The target is a DNA-binding transcriptional regulator of the Lrp family, or possibly one domain of it.

Target sequence: MKTLIVQIKCQLGEAYNVAAYIIDKVIPCHIYSISGHYDLLAIINLDDEIDPGVFVNTQLHKVPGIAETSTMIAFNAFTP

The site combines a helix, carrying Y16, A19, A20, I23 and D24, with strand residues H30 to I34 and L40 and loop residues C29 and S35. The binder is a 92-residue helical minibinder that initially meets it mostly through helix 3.

Starting binder sequence: SLEERVRAVREEVREVGEAIPEDKAVAERVAGMSDSPEVQSLLGDFYQSVGDFHEFSGRLSRDPTPRNTTLAQIAVGQLRIAAAALRAYEAS

Structure prediction before any mutation:
Amino acid sequence: MKTLIVQIKCQLGEAYNVAAYIIDKVIPCHIYSISGHYDLLAIINLDDEIDPGVFVNTQLHKVPGIAETSTMIAFNAFTP
Amino acid sequence: SLEERVRAVREEVREVGEAIPEDKAVAERVAGMSDSPEVQSLLGDFYQSVGDFHEFSGRLSRDPTPRNTTLAQIAVGQLRIAAAALRAYEAS
């Protein structure tokens, strides 16, 4: 399982619509409001068979109201 | 679990909601400092976020689905961010 950490910049006024669309139409995940340049932080767990680049370009890119994204791939968690 | 997440978000809703009267007092002071586009934007963001907070916290109260939990959590975060921006402006 791969974990994607995606920062999402939304078009003005679109943050709630983007978050709802992702949860309803793309993939269940945790989404937070964040400060700074980006508006949302999504933590997305993908099955190992799914290419993260393909997922971002074909699934996230299609979400109405996203202006840009920045994706990090997390491979191993340091857990207590 | 969903139940643990709903409880945690409802607690944040309570905490943030209790701070709103004090946050509004900050907004009033900032409004008195300037009528610049920067201040108008800060106030607009803040009052919009208060309205959204009441809307989405209400939805979570009536229907604690994962979707409504996430939307309320986003509204909490946006209100915290808008309130912090007002305080940063006042302190500058």
């Amino acid at each position: 399982m791969k974990t994607l950490i995606v920062q999402i910049k939304c078009q003005l006024g679109e943050a709630y619509n983007v978050a709802a669309y992702i949860i309803d139409k793309v993939i269940p995940c945790h989404i937070y409001s964040i400060s700074g340049h980006y508006d949302l932080l999504a933590i997305i767990n993908l099955d190992d068979e799914i290419d993260p680049g393909v997922f971002v370009n074909t699934q996230l890119h299609k979400v109405p109201g996203i202006a840009e994204t920045s994706t990090m791939i997390a491979f191993n968690a340091f857990t207590p | 679990s969903l139940e643990e997440r709903v409880r945690a978000v409802r607690e944040e809703v309570r905490e943030v909601g209790e701070a709103i009267p004090e946050d509004k007092a900050v907004a009033e002071r900032v409004a008195g400092m300037s009528d610049s586009p920067e201040v108008q934007s800060l106030l607009g963001d803040f009052y919009q976020s208060v309205g959204d907070f009441h809307e989405f916290s209400g939805r979570l109260s009536r229907d604690p689905t994962p979707r409504n939990t996430t939307l309320a959590q986003i509204a909490v975060g946006q209100l915290r961010i808008a309130a912090a921006a007002l305080r940063a402006y006042e302190a500058s």

All structures and binding effects here are computed, and would need experiments to confirm them. Each candidate is made from and compared with the parent, the best design so far. Replacements are always in the binder.

I74S replaces a helix 3 isoleucine that rests against target Y16 and L40 and has a backbone hydrogen bond to S33. After I74S, the binder is predicted to bind more loosely. No reliable pose emerges, but serine probably offers too little nonpolar surface for this patch. The parent stays.

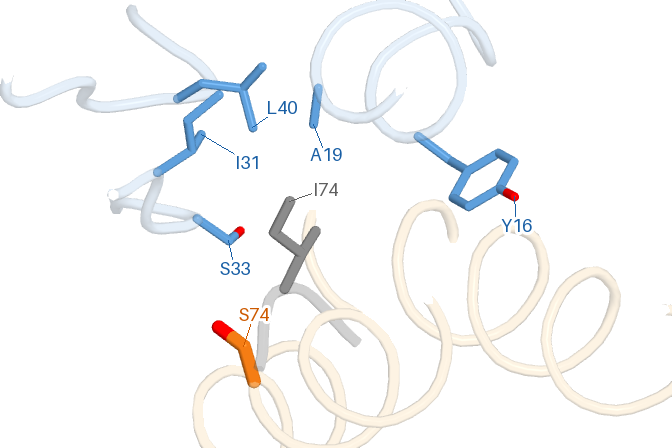
I74S near target Y16, S33 and L40, with the old side chain gray, the new one orange and target residues blue. The close-ups each come from a single predicted structure, whose polar contacts are dashed; only those that persist from model to model count as bonds in the text.

F56D+R67M changes a helix 2 ring lying against target Y16 and a helix 3 arginine salt-bridged to target D24. Predicted affinity decreases, and the candidate is dropped. Its placement is uncertain; losing the aromatic contact, the charge pair or both could be responsible.

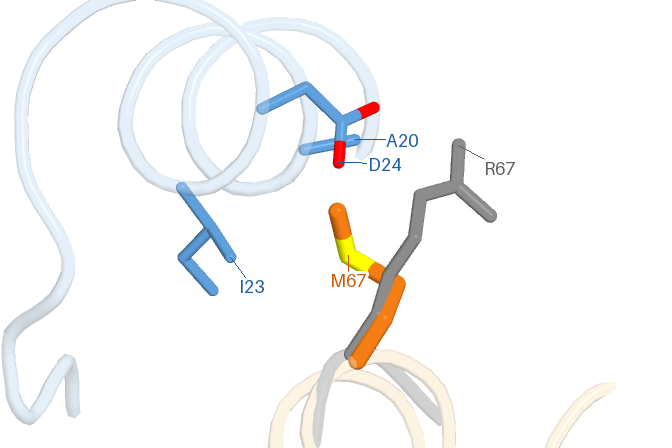
R67M laid onto the parent's pose, beside target A20, I23 and D24.

R5F replaces a helix 1 arginine in contact with target H30. The model says it strengthens the interface, and this candidate becomes the parent. F5 only grazes H30, while binder I74 gains contact with target I31. The benefit may be indirect, since the ring's own contact explains little.

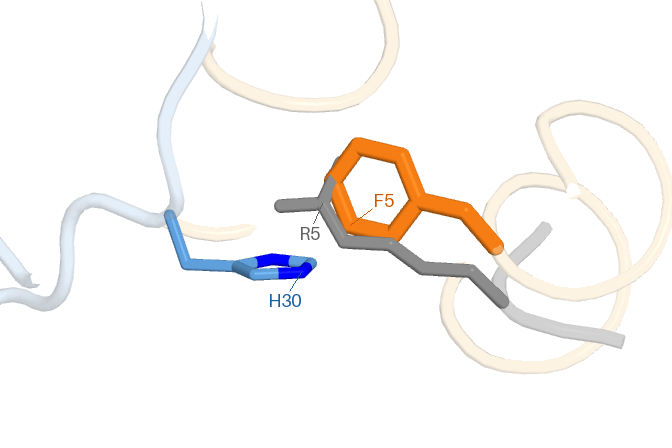
R5F beside target H30.

R67M+I74F changes the arginine paired with target D24 and the isoleucine against target Y16, I31 and L40. The binder is expected to bind far more loosely, so neither is kept. There is no dependable pose. A rigid ring may crowd position 74, though its effect cannot be separated from losing the charge.

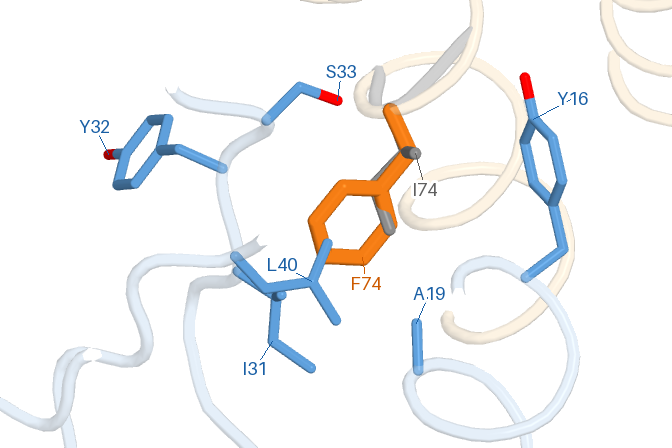
I74F laid onto the parent's pose, among target Y16, I31, S33 and L40.

A75Y+Q78N alters two helix 3 residues, the alanine touching target Y16 and the glutamine hydrogen-bonded to target S33. Computed affinity falls sharply, and the parent stands. The binder cannot be placed with confidence. Tyrosine may not fit where alanine did, or asparagine may fall short of S33.

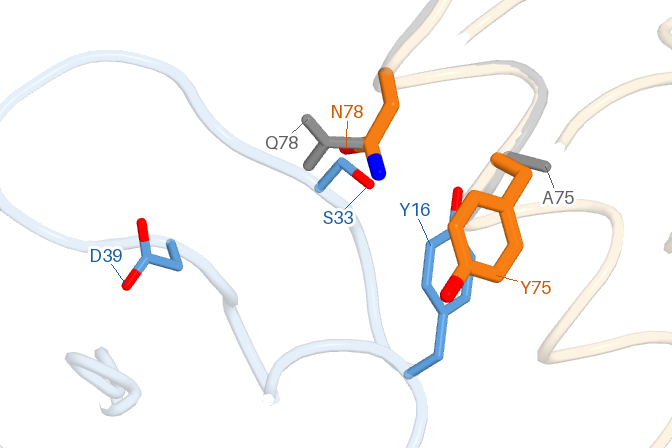
A75Y+Q78N laid onto the parent's pose, near target Y16, S33 and D39.

P66W replaces a proline early in helix 3 that has no consistent target contact. The model says it greatly strengthens the interface, and it is carried forward alongside R5F. W66 lies against target I23 and H30 and hydrogen-bonds to the backbone of C29. The indole probably suits this spot because it offers both a broad nonpolar face and an NH donor.

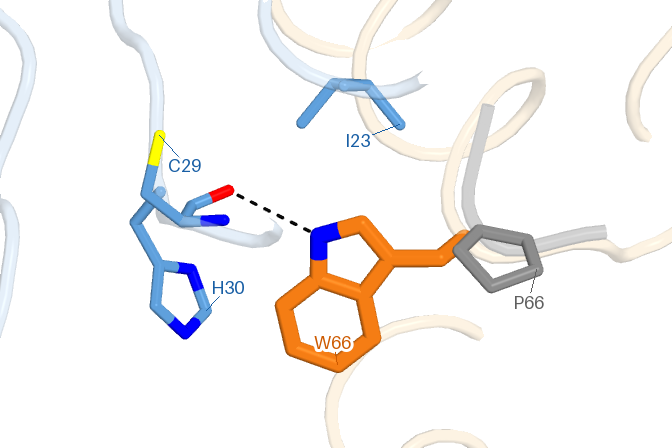
P66W beside target I23, C29 and H30.

W66R exchanges that tryptophan, with its contacts to target I23, C29 and H30, for arginine. The binder is predicted to bind more loosely, so W66 stays. R66 merely brushes H30, and binder F5 loses its contact there too. Length and hydrogen-bond donors apparently cannot substitute for the ring.

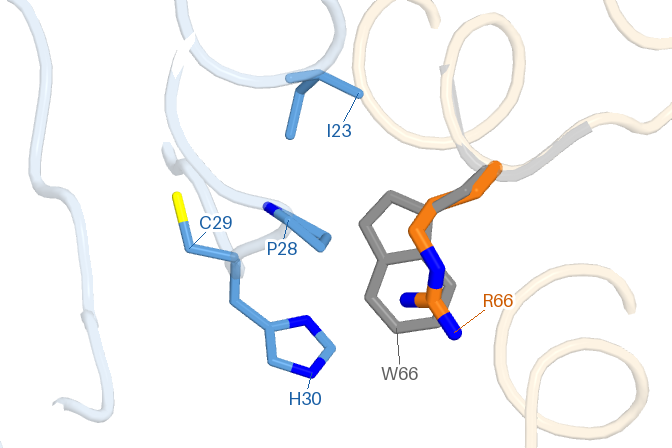
W66R near target I23, P28, C29 and H30.

R67T replaces the arginine that forms the salt bridge with target D24. Predicted affinity decreases, and R67 is retained. T67 still hydrogen-bonds to D24 and also touches target A20, which suggests that a neutral hydrogen bond is worth less here than a charge pair.

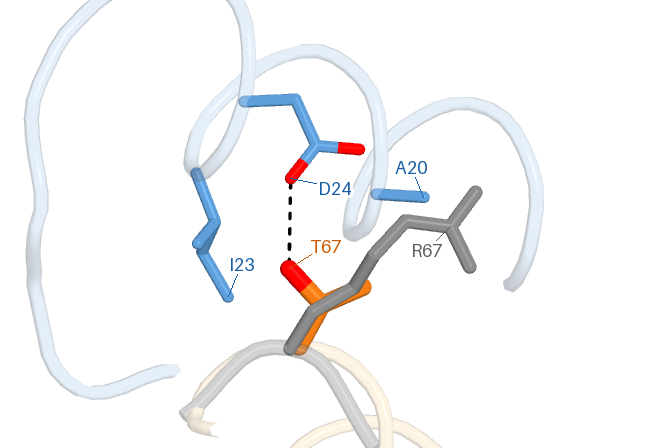
R67T beside target A20, I23 and D24.

W66L puts leucine in place of the indole spanning target I23, C29 and H30. The model says this weakens the interface, and the parent is unchanged. L66 touches target I23 and P28 but gives up H30 and the bond to C29. Hydrophobicity alone seems insufficient to match tryptophan.

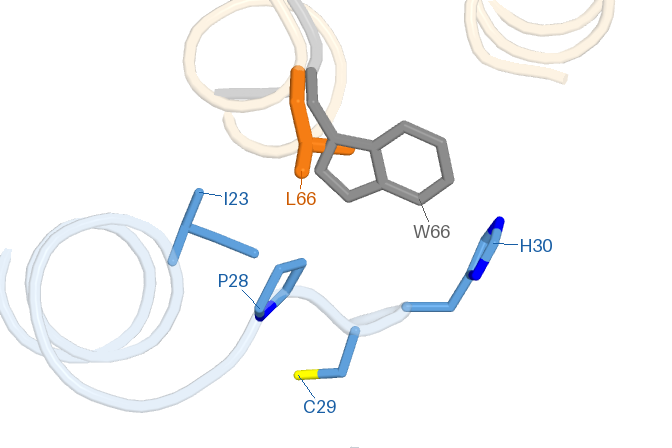
W66L near target I23, P28, C29 and H30.

G77H adds a side chain to a helix 3 glycine that just reaches target S33. The binder is expected to bind much more loosely, so glycine stays. H77 and binder I74 now press against S33, and binder L71 reaches target A20. However, I74 loses its backbone bond to S33 and its contact with target L40, and binder I81 loses target I34. The histidine probably wedges the helix out of its seat on the strand.

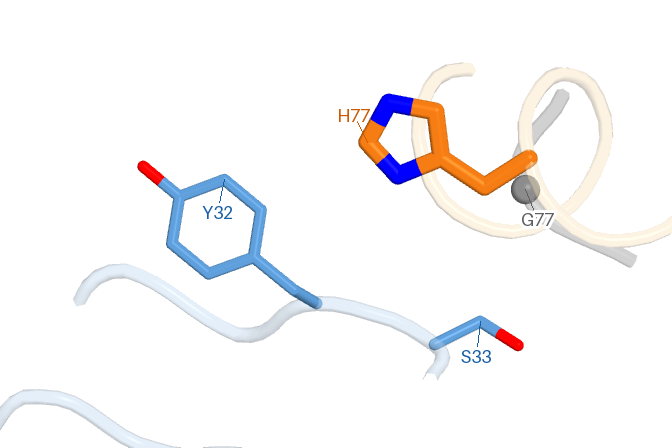
G77H beside target Y32 and S33.

F5K+L71I changes the phenylalanine against target H30 and a helix 3 leucine against target Y16. Computed affinity drops steeply, and the pair is discarded. K5 scarcely reaches H30, while I71 still touches Y16. Losing the ring or adding a beta-branched residue to the helix may matter, but the contacts do not explain so large a drop.

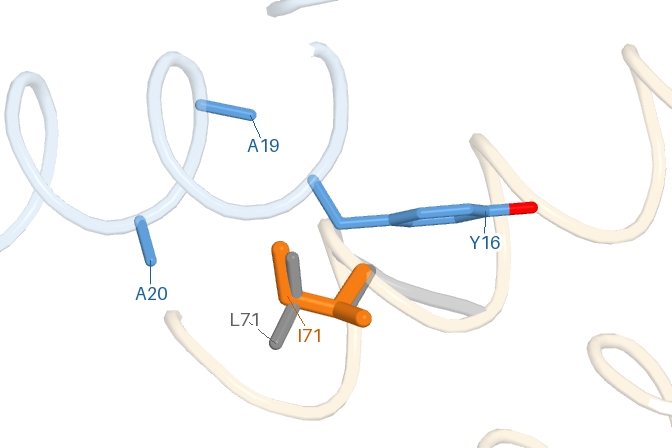
L71I near target Y16, A19 and A20.

Q73N+I74V shortens two helix 3 neighbours, the glutamine against target Y32 and the isoleucine against target Y16, I31 and L40. The model says the pair strengthens the interface, and both enter the parent. N73 hydrogen-bonds to the backbone of I31. V74 keeps Y16, L40 and the backbone bond to S33, and binder L71 gains target A20. Shorter side chains may let the helix settle closer, though neither replacement can take the credit alone.

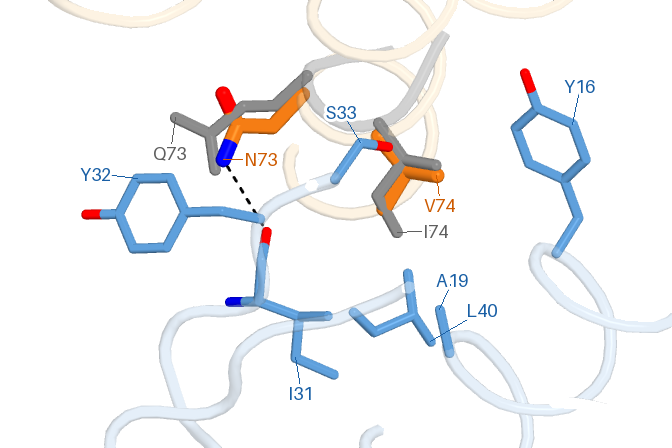
Q73N+I74V among target Y16, I31, Y32, S33 and L40.

T70F replaces a helix 3 threonine nestled against target I23 and I31. The binder is predicted to bind far more loosely, and T70 remains. No trustworthy pose results, plausibly because the space between the target's helix and strand cannot hold a phenyl ring.

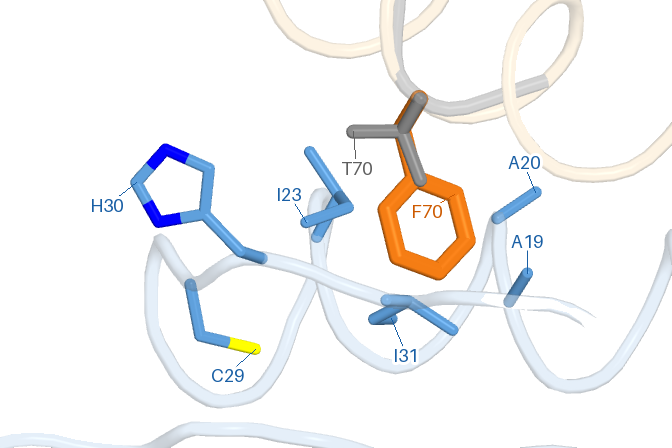
T70F laid onto the parent's pose, near target A19, I23 and I31.

V74R replaces the valine seated on target Y16 and L40. Predicted affinity decreases greatly, and the candidate is set aside. The binding geometry is unresolved, but the parent's pose would probably bury a long, charged side chain in a nonpolar patch.

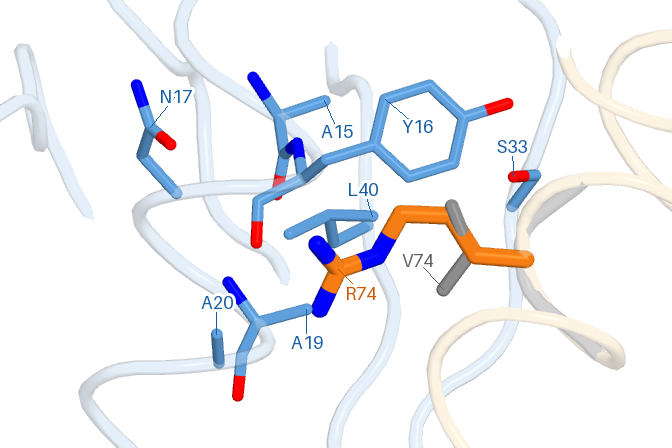
V74R laid onto the parent's pose, among target Y16, A19, S33 and L40.

Q78R replaces the glutamine resting on target S33. The model says it leaves the interface about as strong as before, so the parent keeps Q78. R78 instead contacts and hydrogen-bonds to target Y16, and binder D52 also gains a hydrogen bond to Y16. These gains may simply offset the lost S33 contact.

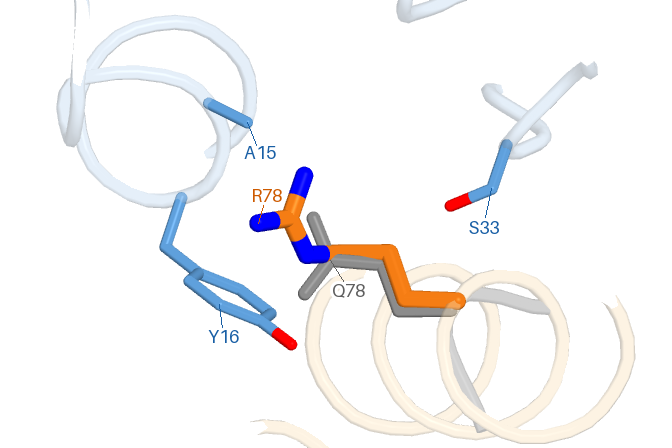
Q78R near target A15, Y16 and S33.

H54R+W66K changes a helix 2 histidine with no lasting target contact and the tryptophan against target I23, C29 and H30. The binder is expected to bind much more loosely, and neither is kept. R54 also makes no stable contact, and K66 touches only target P28. Given the single replacements at 66, losing the indole probably contributes, though H54R may add a cost.

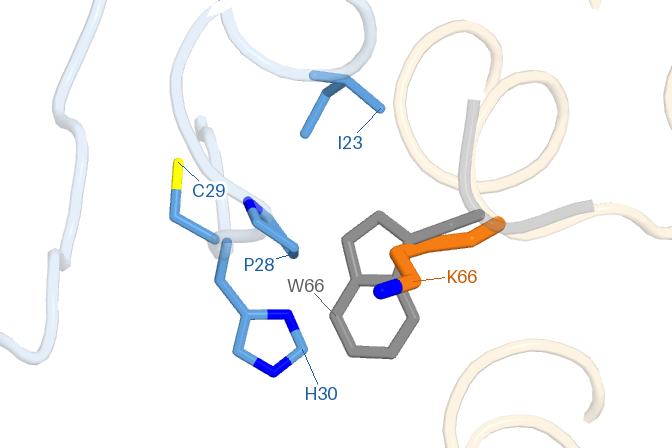
W66K near target I23, P28, C29 and H30.

V74W puts tryptophan where valine meets target Y16 and L40. Computed affinity falls sharply, so V74 stays. The model finds no convincing pose. As with the candidate containing I74F, the likely trouble is excess bulk, even though the side chain is largely nonpolar.

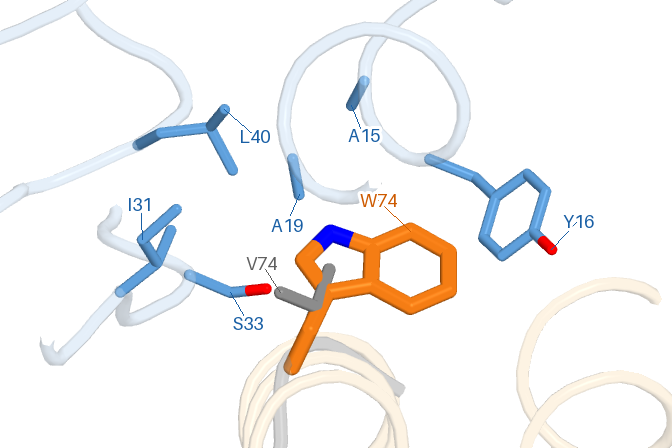
V74W laid onto the parent's pose, among target Y16, I31, S33 and L40.

N73V replaces the asparagine hydrogen-bonded to the backbone of target I31. The model says it weakens the interface, and N73 is retained. V73 leans on target Y32, but its side chain cannot hydrogen-bond. This suggests that a polar link to the strand is more useful here than nonpolar contact with Y32.

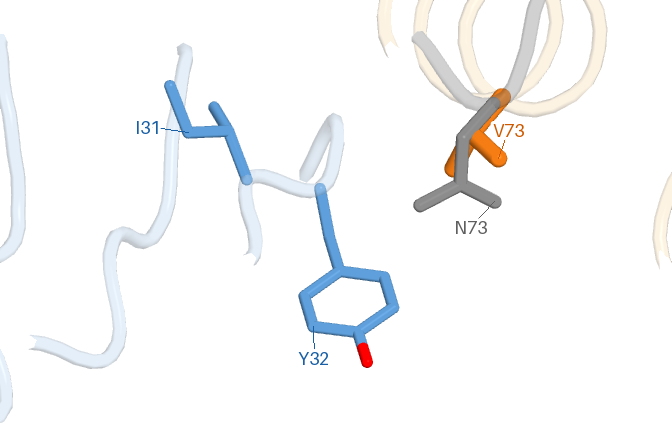
N73V beside target I31 and Y32.

The best design of the series is R5F+P66W+Q73N+I74V. It is predicted to bind far better than the start, with a confidently modelled interface.

Final binder sequence: SLEEFVRAVREEVREVGEAIPEDKAVAERVAGMSDSPEVQSLLGDFYQSVGDFHEFSGRLSRDPTWRNTTLANVAVGQLRIAAAALRAYEAS

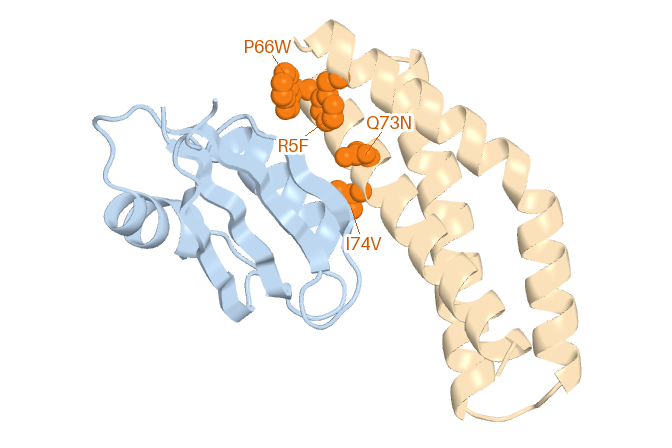
The final complex, with the target pale blue, the binder pale orange and the side chains that differ from the start as orange spheres.

The predictions favor a binder whose helix 3 fits closely along the target's helix and strand. Position 66 does best with tryptophan, covering target I23 and H30 while bonding to the C29 backbone. Position 67 favors arginine opposite target D24, and position 73 a short amide that reaches the I31 backbone. Position 74 calls for a compact, branched hydrophobe against target Y16 and L40, with valine in the best combination.

Around these, binder D52, F56, L71 and A75 surround target Y16, and I81 lies along target S33 to S35, though none is tested alone. Phenylalanine is preferred to arginine at 5, near target H30, while 78 accepts glutamine or arginine. The predictions disfavor bulky side chains at 70, 74 and 77, polar or charged ones at 74, and replacements that give up the indole at 66, the salt bridge at 67 or the hydrogen bond at 73.